The target is UPF0125 protein F4219_06165 from a Gammaproteobacteria bacterium.

Target sequence: MRVNVVYAVVGQAWEVDLECPTGTRVIEAVELALEENEFKEVELKGEETFAVWNEVVRRSHVLQDGDRLEILRDLVVSPMERRRMYAKLNKPDPD

Starting antibody Fv, numbered sequentially along each chain: VH: QVQLQQSGPELVRPGASVKMSCKASGYNFTLYTMHWVKQRPGQALEWIGMIETDDEVETLNQKFRGKATLNVDKSSNTAYMQLSSLTSEDSAVYYCARSRALRFYWGQGTTLTVSS VL: DIQMTQSPASLSASVGETVTITCRASENIRNYLTWYQQKQGKSPQLLVYNANKLAEGVPSRFSGSGSGTQFSLKINSLQPEDFGGYFCQHNLAGPYTFGGGTKLEVK

This is the structural model for those sequences.
């Protein structure tokens, strides 16, 4: 199963392709990505939001083949983009 | 300093249940997954399962479904594992371990002895 | 589940010798392999992560190699403190299974 993982901040992004078993969850893919050379400079701050195809997901979400997993830091995501993301879940912005 | 302080040794009878703890300090507890591992002498270590400390979702190795239950208490930075219907096969050292970037940092272990 | 096969199960060697321990995965785990050292009665300690990267504070006489399904831990010029248990673990996806372990004993 292939998953593309992106970590993005203002003006900079890191990206890596992973090959992992079927049934791999978001948190497992994030931890695998952090071991890749492409993510050598990446450090999670604990404020990140995880999204798959622009929809916010939990750490326990099961990934599908071809998914694009985005690690979004709230401090660097515009308020409009954040509202858009939570609106797709039919949930309020947690802030 | 990162520290995982596990509860003390347990001596229990077959058929009982036991609950052991793993108290975390020196890091943000909710940022890292907590794992549990079983070690019996002369056997390979066995991954029991893990729990996400932020949303409290448990994932168990199929071999331990019905045997182990994982919980956390975020207010005390403590992870728990309960083992049920104990048999002599459950006698082992049990470790909690925090993962970060696929690297385990281990607690000191809790020795469980199940004796008739 | 991914099975890890570790060999040898036990190994005798003298101080100053070079030894190699191997792990084989039942399927491709790329470089997602970790090596631990465990002294008698102690918790495991990280030695090598990502197949070939030394953990902080680990002496350079330790080295990891391999990718895919075949991996090795090499210890050059054994020191007295190197005797003990060694095991591998894959970190690709749960269940995160372990090799059977190797007991390294002084000859």
């Amino acid at each position: 199963m292939r998953v593309n993982v992106v970590y993005a901040v203002v003006g900079q992004a890191w990206e890596v392709d992973l090959e992992c078993p079927t049934g791999t969850r978001v948190i497992e893919a994030v931890e695998l990505a952090l071991e890749e050379n492409e993510f050598k400079e990446v450090e999670l701050k604990g404020e990140e939001t995880f999204a798959v195809w622009n929809e916010v997901v939990r750490r326990s979400h099961v990934l599908q083949d071809g998914d694009r997993l985005e690690i979004l830091r709230d401090l660097v995501v515009s308020p409009m983009e954040r509202r858009r993301m939570y609106a797709k879940l039919n949930k309020p912005d947690p802030d | 300093q990162v520290q995982l302080q596990q509860s003390g040794p347990e001596l229990v009878r077959p058929g009982a249940s036991v609950k052991m703890s793993c108290k975390a300090s020196g890091y943000n507890f909710t940022l890292y997954t907590m794992h549990w591992v079983k070690q019996r002498p002369g056997q390979a270590l066995e991954w029991i399962g893990m729990i996400e400390t932020d949303d409290e979702v448990e994932t168990l190795n199929q071999k331990f479904r019905g045997k182990a239950t994982l919980n956390v208490d975020k207010s005390s930075n403590t992870a728990y594992m309960q083992l049920s219907s104990l048999t002599s096969e459950d006698s082992a050292v049990y470790y909690c371990a925090r993962s970060r970037a696929l690297r385990f940092y281990w607690g000191q272990g809790t020795t469980l002895t199940v004796s008739s | 589940d991914i099975q890890m096969t570790q060999s040898p199960a036990s190994l005798s060697a003298s101080v100053g010798e070079t030894v190699t321990i191997t792990c084989r995965a039942s399927e491709n785990i790329r470089n997602y392999l970790t090596w631990y050292q465990q002294k008698q009665g102690k918790s495991p300690q990280l030695l090598v992560y990502n197949a070939n990267k030394l953990a902080e504070g680990v002496p350079s006489r330790f080295s990891g190699s391999g990718s895919g399904t075949q991996f090795s831990l090499k210890i050059n010029s054994l020191q007295p403190e190197d005797f003990g248990g060694y095991f591998c673990q894959h970190n690709l996806a749960g269940p995160y299974t372990f090799g059977g372990g190797t007991k390294l004993e002084v000859k």

Every structure and binding outcome here comes from computation rather than experiment.

## VH 31 and 99, VL 96

How does VH L31P + VH S99N + VL Y96W alter the interaction with the target? The predicted interaction is diminished, so the starting design remains the incumbent, the design to beat.

VH Leu31 originally rests on target Gly46 and hydrogen-bonds through its backbone to target Arg59, while VH Ser99 and VL Tyr96 only graze the surface. The mutant cannot be placed reliably. Proline restricts the backbone and may distort the loop, but no mutation can be blamed individually.

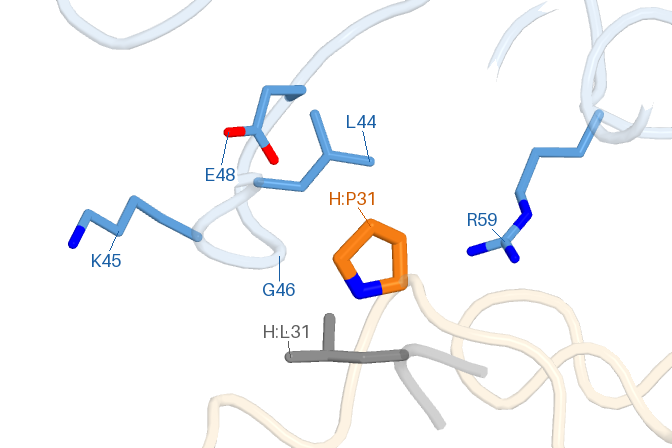
VH L31P near target Leu44, Gly46 and Arg59, with the old side chain gray, the new one orange and target residues blue. Here and below, any dashes link polar atoms that lie close in one sampled model; the text goes by what most predictions agree on, which may be fewer bonds.

## VL 49 and 92

Would dropping VL Y49W + VL L92V mean missing a better binder? No, it is predicted to bind about the same, and the incumbent stays.

VL Tyr49, in the framework, brushes target Glu35, and tryptophan finds no lasting contact. In CDR-L3, the shorter Val92 keeps target Pro21 but loses target Leu32. A backbone hydrogen bond appears between VH Thr30 and target Arg59, perhaps offsetting that loss.

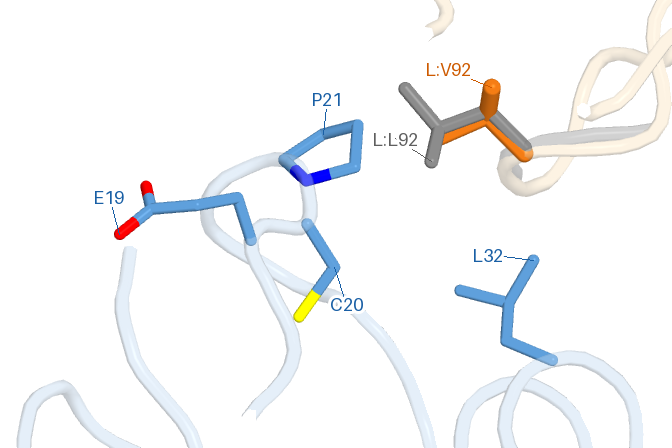
VL L92V beside target Pro21 and Leu32.

## VH 102 and VL 91

What impact does VH L102F + VL N91Y have on binding strength? Predicted strength increases greatly, and this mutant becomes the incumbent.

The binder shifts on the target. In CDR-H3, Leu102 lay against target Glu31, Leu32 and Glu35, whereas Phe102 covers target Pro21, Thr24, Glu28 and Leu32. VL Asn91 hardly reached target Leu32, but Tyr91 sits on target Pro21. Aromatic rings pack well against proline and leucine, which may explain the pair's gain.

Elsewhere, VH Thr30 and Thr33 gain hydrogen bonds to target Arg59 and Arg25 respectively, while VH Leu31, Met50 and Glu52 give up some earlier packing.

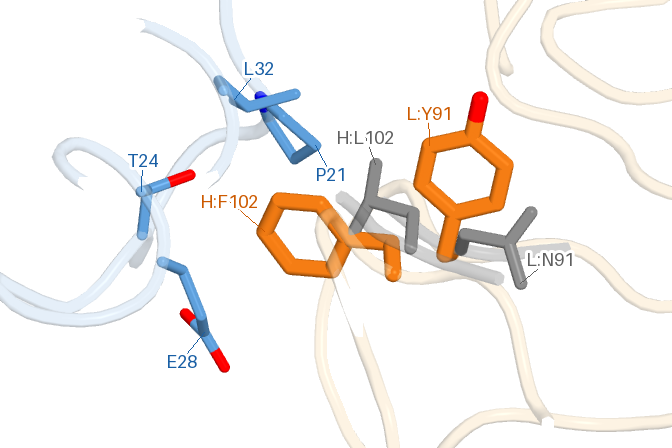
VH L102F + VL N91Y near target Pro21, Thr24, Glu28 and Leu32, with the old binder laid onto the new pose.

## VH 31 and 100, VL 96

How would VH L31M + VH R100V + VL Y96W change engagement with the target? It strengthens the modelled engagement, and all three mutations carry forward.

VH Leu31, which lay on target Leu44 after the shift, becomes a methionine that skims target Ile27, Glu31 and Arg59. VH Val100 is as marginal near target Glu31 as arginine was, and either ring at VL 96 just brushes target Glu28. VH Tyr32 even loses its packing on target Glu31. These contacts do not explain the gain.

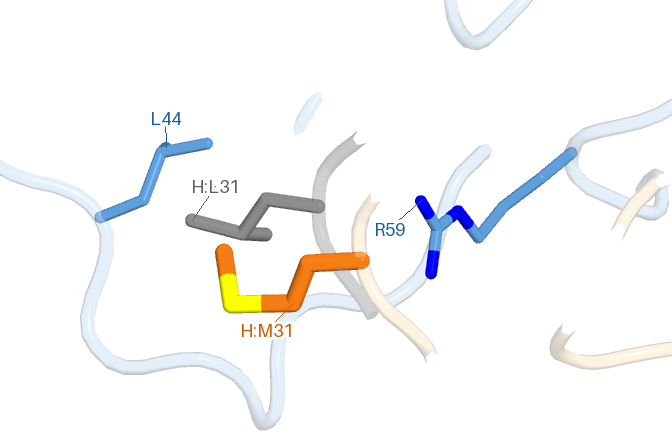
VH L31M near target Leu44 and Arg59.

## VH 55

What does VH D55G do to the interaction? It leaves the computed interaction essentially unaltered, so Asp55 is retained.

This CDR-H2 aspartate leans on target Arg58 and hydrogen-bonds to target Ser60. Glycine keeps only a faint touch on that arginine. Polar bonds at a surface compete with water, so these may be worth little overall.

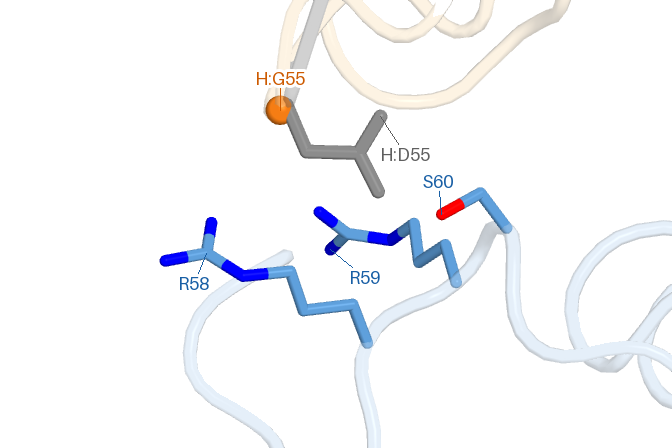
VH D55G beside target Arg58, Arg59 and Ser60.

## VH 33 and 102, VL 92

If we leave out VH T33M + VH F102L + VL L92T, do we miss a better binder? No, expected binding is about the same, and the incumbent stands.

VH Met33 loses threonine's hydrogen bond to target Arg25 but spreads over target Arg25, Ile27 and Glu28. VH Leu102 holds target Pro21 and Glu28 while releasing Thr24 and Leu32. VL Thr92 lacks the backbone bond that leucine made with target Thr22. The added packing, with a new hydrogen bond from VH Thr59 to target Arg25, may balance these losses.

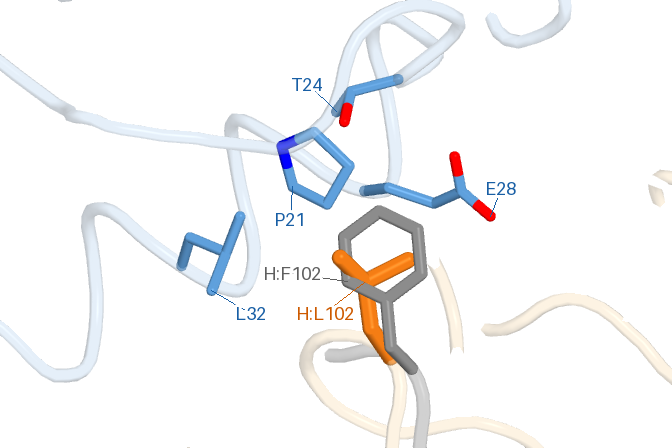
VH F102L among target Pro21, Thr24, Glu28 and Leu32.

## VH 33 and VL 91

How does VH T33V + VL Y91I affect binding strength? Predicted strength decreases sharply, and neither mutation is kept.

Valine resembles threonine in shape but has no hydroxyl. VH Val33 loses both hydrogen bonding and packing with target Arg25, and merely grazes target Ile27 and Glu28. VL Ile91 scarcely reaches target Pro21, where tyrosine packed. Either loss could matter, and this time no new contact compensates.

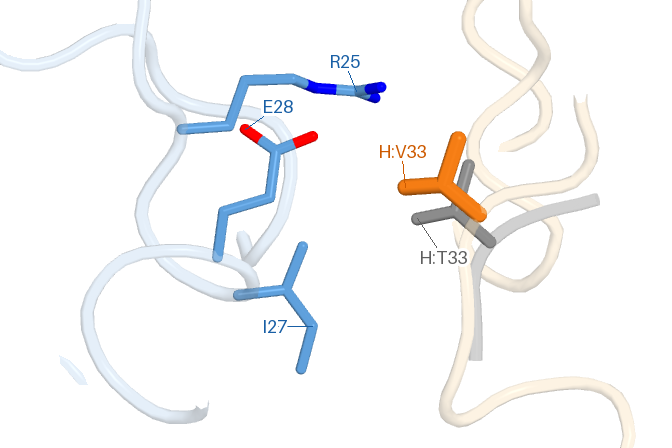
VH T33V near target Arg25, Ile27 and Glu28.

## VL 92

How would VL L92A change the binder's engagement? It strengthens predicted engagement, giving a new incumbent.

VL Leu92 made a backbone-to-backbone hydrogen bond with target Thr22, whereas alanine only brushes target Pro21 and Thr22. Across the interface, VH Asp55 gains a bond to the backbone of target Arg59. The credit belongs to this lone mutation, though its local contacts offer no explanation. Removing bulk may let the binder settle differently.

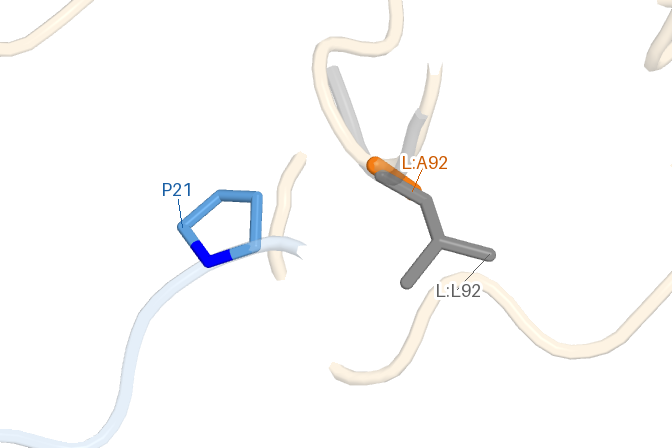
VL L92A beside target Pro21.

## VH 31 and 101

How is the interaction altered by VH M31E + VH A101Y? The computed interaction is greatly diminished, and the incumbent holds.

In the incumbent, VH Met31 now rests on target Leu44. VH Ala101 fits against target Glu31 and Leu32, with its backbone bonded to that glutamate. The mutant has no dependable pose. Tyrosine may be too large for this spot, and glutamate may sit poorly beside a leucine.

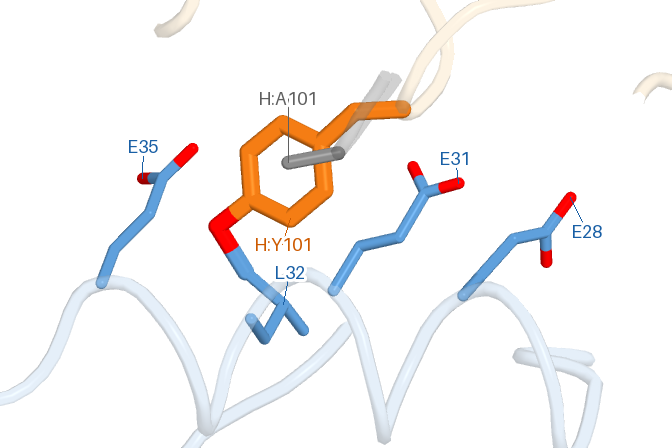
VH A101Y near target Glu28, Glu31, Leu32 and Glu35.

## VH 55 and VL 93

Would skipping VH D55S + VL A93S cost us a better binder? No, modelled binding is much the same, so neither mutation is adopted.

VH Ser55 still leans on target Arg58 but loses aspartate's hydrogen bonds to target Arg59 and Ser60, and VH Asp54 stops packing on target Arg59. VL 93 grazes target Thr22 either way. Again, the bonds from VH Asp55 appear dispensable.

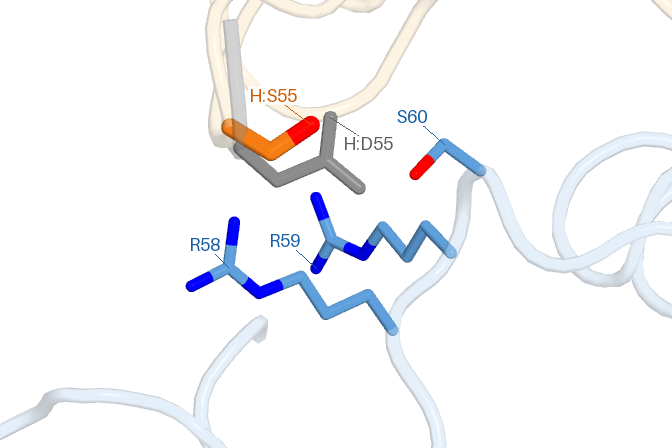
VH D55S beside target Arg58, Arg59 and Ser60.

## VH 31 and VL 96

What is the impact of VH M31L + VL W96Y on binding strength? Predicted strength is essentially unaffected, and the incumbent keeps methionine and tryptophan.

Both mutations restore starting residues. VH Leu31 exchanges packing on target Leu44 for glancing contacts, and VL 96 remains barely in reach of target Glu28. This suggests that VH R100V drove the earlier gain involving these positions, although it is never tested alone.

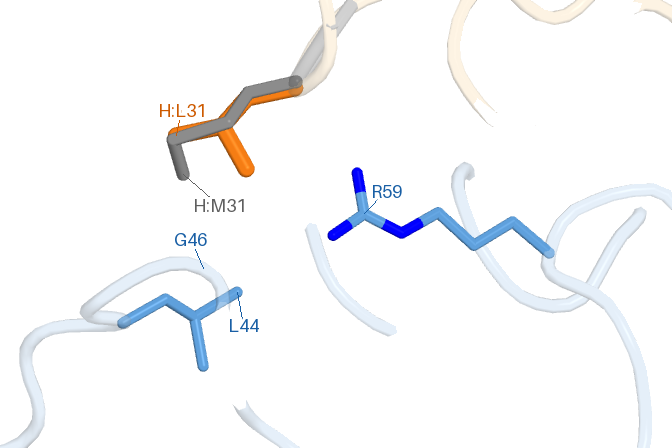
VH M31L near target Leu44, Gly46 and Arg59.

## VH 30, 55 and 101

How would engagement change with VH T30V + VH D55G + VH A101G? Modelled engagement weakens greatly, and the mutant is discarded.

The backbone bonds from VH 30 to target Arg59 and from VH 101 to target Glu31 survive. However, VH Gly101 loses alanine's packing on target Glu31 and Leu32, VH Gly55 loses steady contact, and VH Thr33 no longer packs against target Arg25. Since D55G alone was tolerated earlier, suspicion falls on the missing methyl at VH 101, the change at VH 30, or the combined flexibility of two glycines.

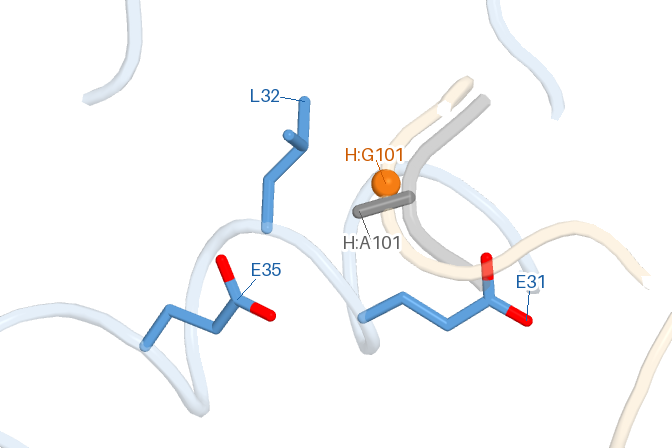
VH A101G beside target Glu31, Leu32 and Glu35.

## VH 31, 101 and 102

What happens to the interaction with VH M31F + VH A101S + VH F102T? It is predicted to be severely diminished, so the incumbent remains.

No reliable pose emerges. The mutations replace VH Met31 on target Leu44 and both CDR-H3 residues that meet target Leu32. Serine adds polarity there, and threonine is unlikely to span target Pro21 and Leu32 as phenylalanine does. The bulkier ring at VH 31 could also contribute.

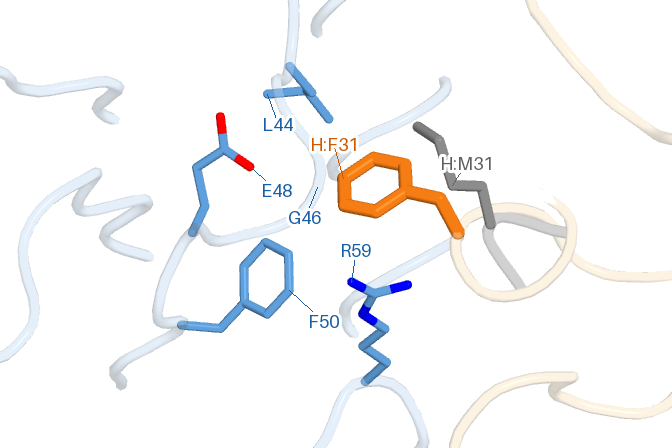
VH M31F near target Leu44, Gly46, Phe50 and Arg59.

## VH 32, 55 and 99

Would we miss a better binder by dropping VH Y32I + VH D55R + VH S99D? No, drop it, because predicted binding declines steeply.

VH Tyr32 and Ser99 only skim target Glu31, while VH Asp55 lies along target Arg58, Arg59 and Ser60. The mutant cannot be positioned with confidence. Repulsion is a plausible cause, since it would bring an arginine toward target arginines and an aspartate toward a target glutamate.

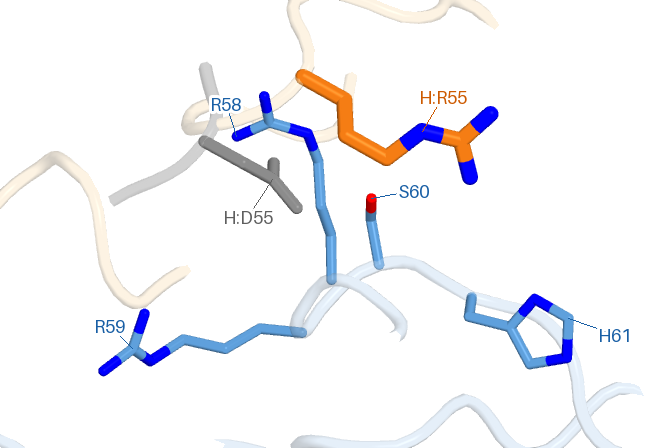
VH D55R near target Arg58, Arg59, Ser60 and His61.

## VH 57, VL 32 and 92

How does binding strength respond to VH V57R + VL Y32F + VL A92T? Computed strength is about the same, and the incumbent is kept.

VH 57 moves from target Ser60 to target Arg58, bringing like charges together. New salt bridges, from VH Asp55 to target Arg58 and VH Glu52 to target Arg25, may compensate. VL Phe32 loses tyrosine's hydrogen bond to the backbone of target Cys20 but still covers target Cys20 and Pro21. VL Thr92, like alanine, makes only light contact.

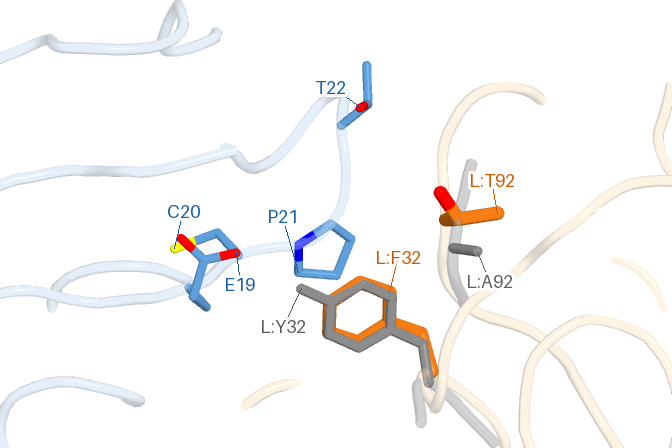
VL Y32F + VL A92T beside target Glu19, Cys20, Pro21 and Thr22.

## VH 50 and 54

How would VH M50G + VH D54S change engagement? It leaves predicted engagement roughly unchanged, and neither mutation carries forward.

VH Gly50 loses methionine's packing on target Arg25, and VH Thr33 lets go of that arginine too. VH Ser54 stays against target Arg59 without aspartate's salt bridge. Neighbours seem to step in, as VH Thr59 hydrogen-bonds to target Arg25 and VH Asp55 forms a salt bridge with target Arg58.

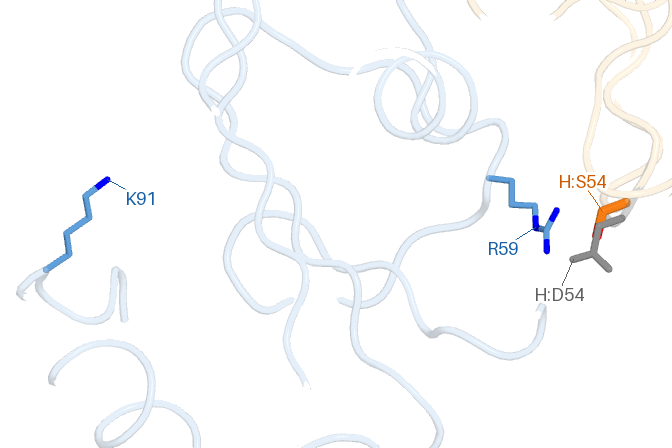
VH D54S near target Arg59 and Lys91.

## What the predictions favor

The best design carries VH L31M + R100V + L102F and VL N91Y + L92A + Y96W. It has a confidently modelled interface and is predicted to bind far better than the start.

Its sequence: VH: QVQLQQSGPELVRPGASVKMSCKASGYNFTMYTMHWVKQRPGQALEWIGMIETDDEVETLNQKFRGKATLNVDKSSNTAYMQLSSLTSEDSAVYYCARSVAFRFYWGQGTTLTVSS VL: DIQMTQSPASLSASVGETVTITCRASENIRNYLTWYQQKQGKSPQLLVYNANKLAEGVPSRFSGSGSGTQFSLKINSLQPEDFGGYFCQHYAAGPWTFGGGTKLEVK

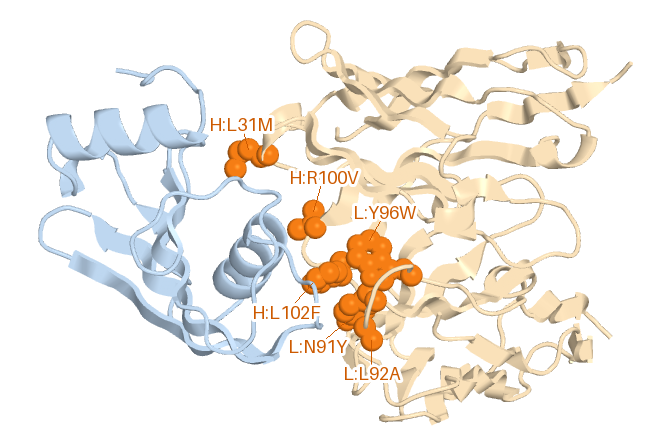
The whole final complex, with the target pale blue, the binder pale orange and side chains that differ from the start as orange spheres.

The predictions favor aromatic packing around target Pro21 and Leu32. VH Phe102 and VL Tyr91 together bring the largest gain, although leucine at VH 102 is tolerated alongside other mutations. VL Tyr32 adds a ring on target Pro21, and its hydroxyl appears optional. Nearby, the predictions prefer alanine at VH 101, against target Glu31 and Leu32, and alanine over leucine at VL 92. Valine at VH 100 probably helps as well.

The target's charged patches take complementary partners. VL Arg30 and VH Arg103 pair with target Glu19 and Glu35 respectively. VH Thr33 and Met50 hold target Arg25, while VH Glu52, Asp54 and Asp55 line the stretch from target Arg58 to Ser60. Either aspartate can give way to a small neutral residue at little predicted cost.

The changes to avoid all come from combined mutations, so each is only a suspect: proline, glutamate or phenylalanine at VH 31, replacing VH Ala101, a small polar residue at VH 102, VH Val33 together with VL Ile91, and charges at VH 55 and 99 that match those on the facing target surface.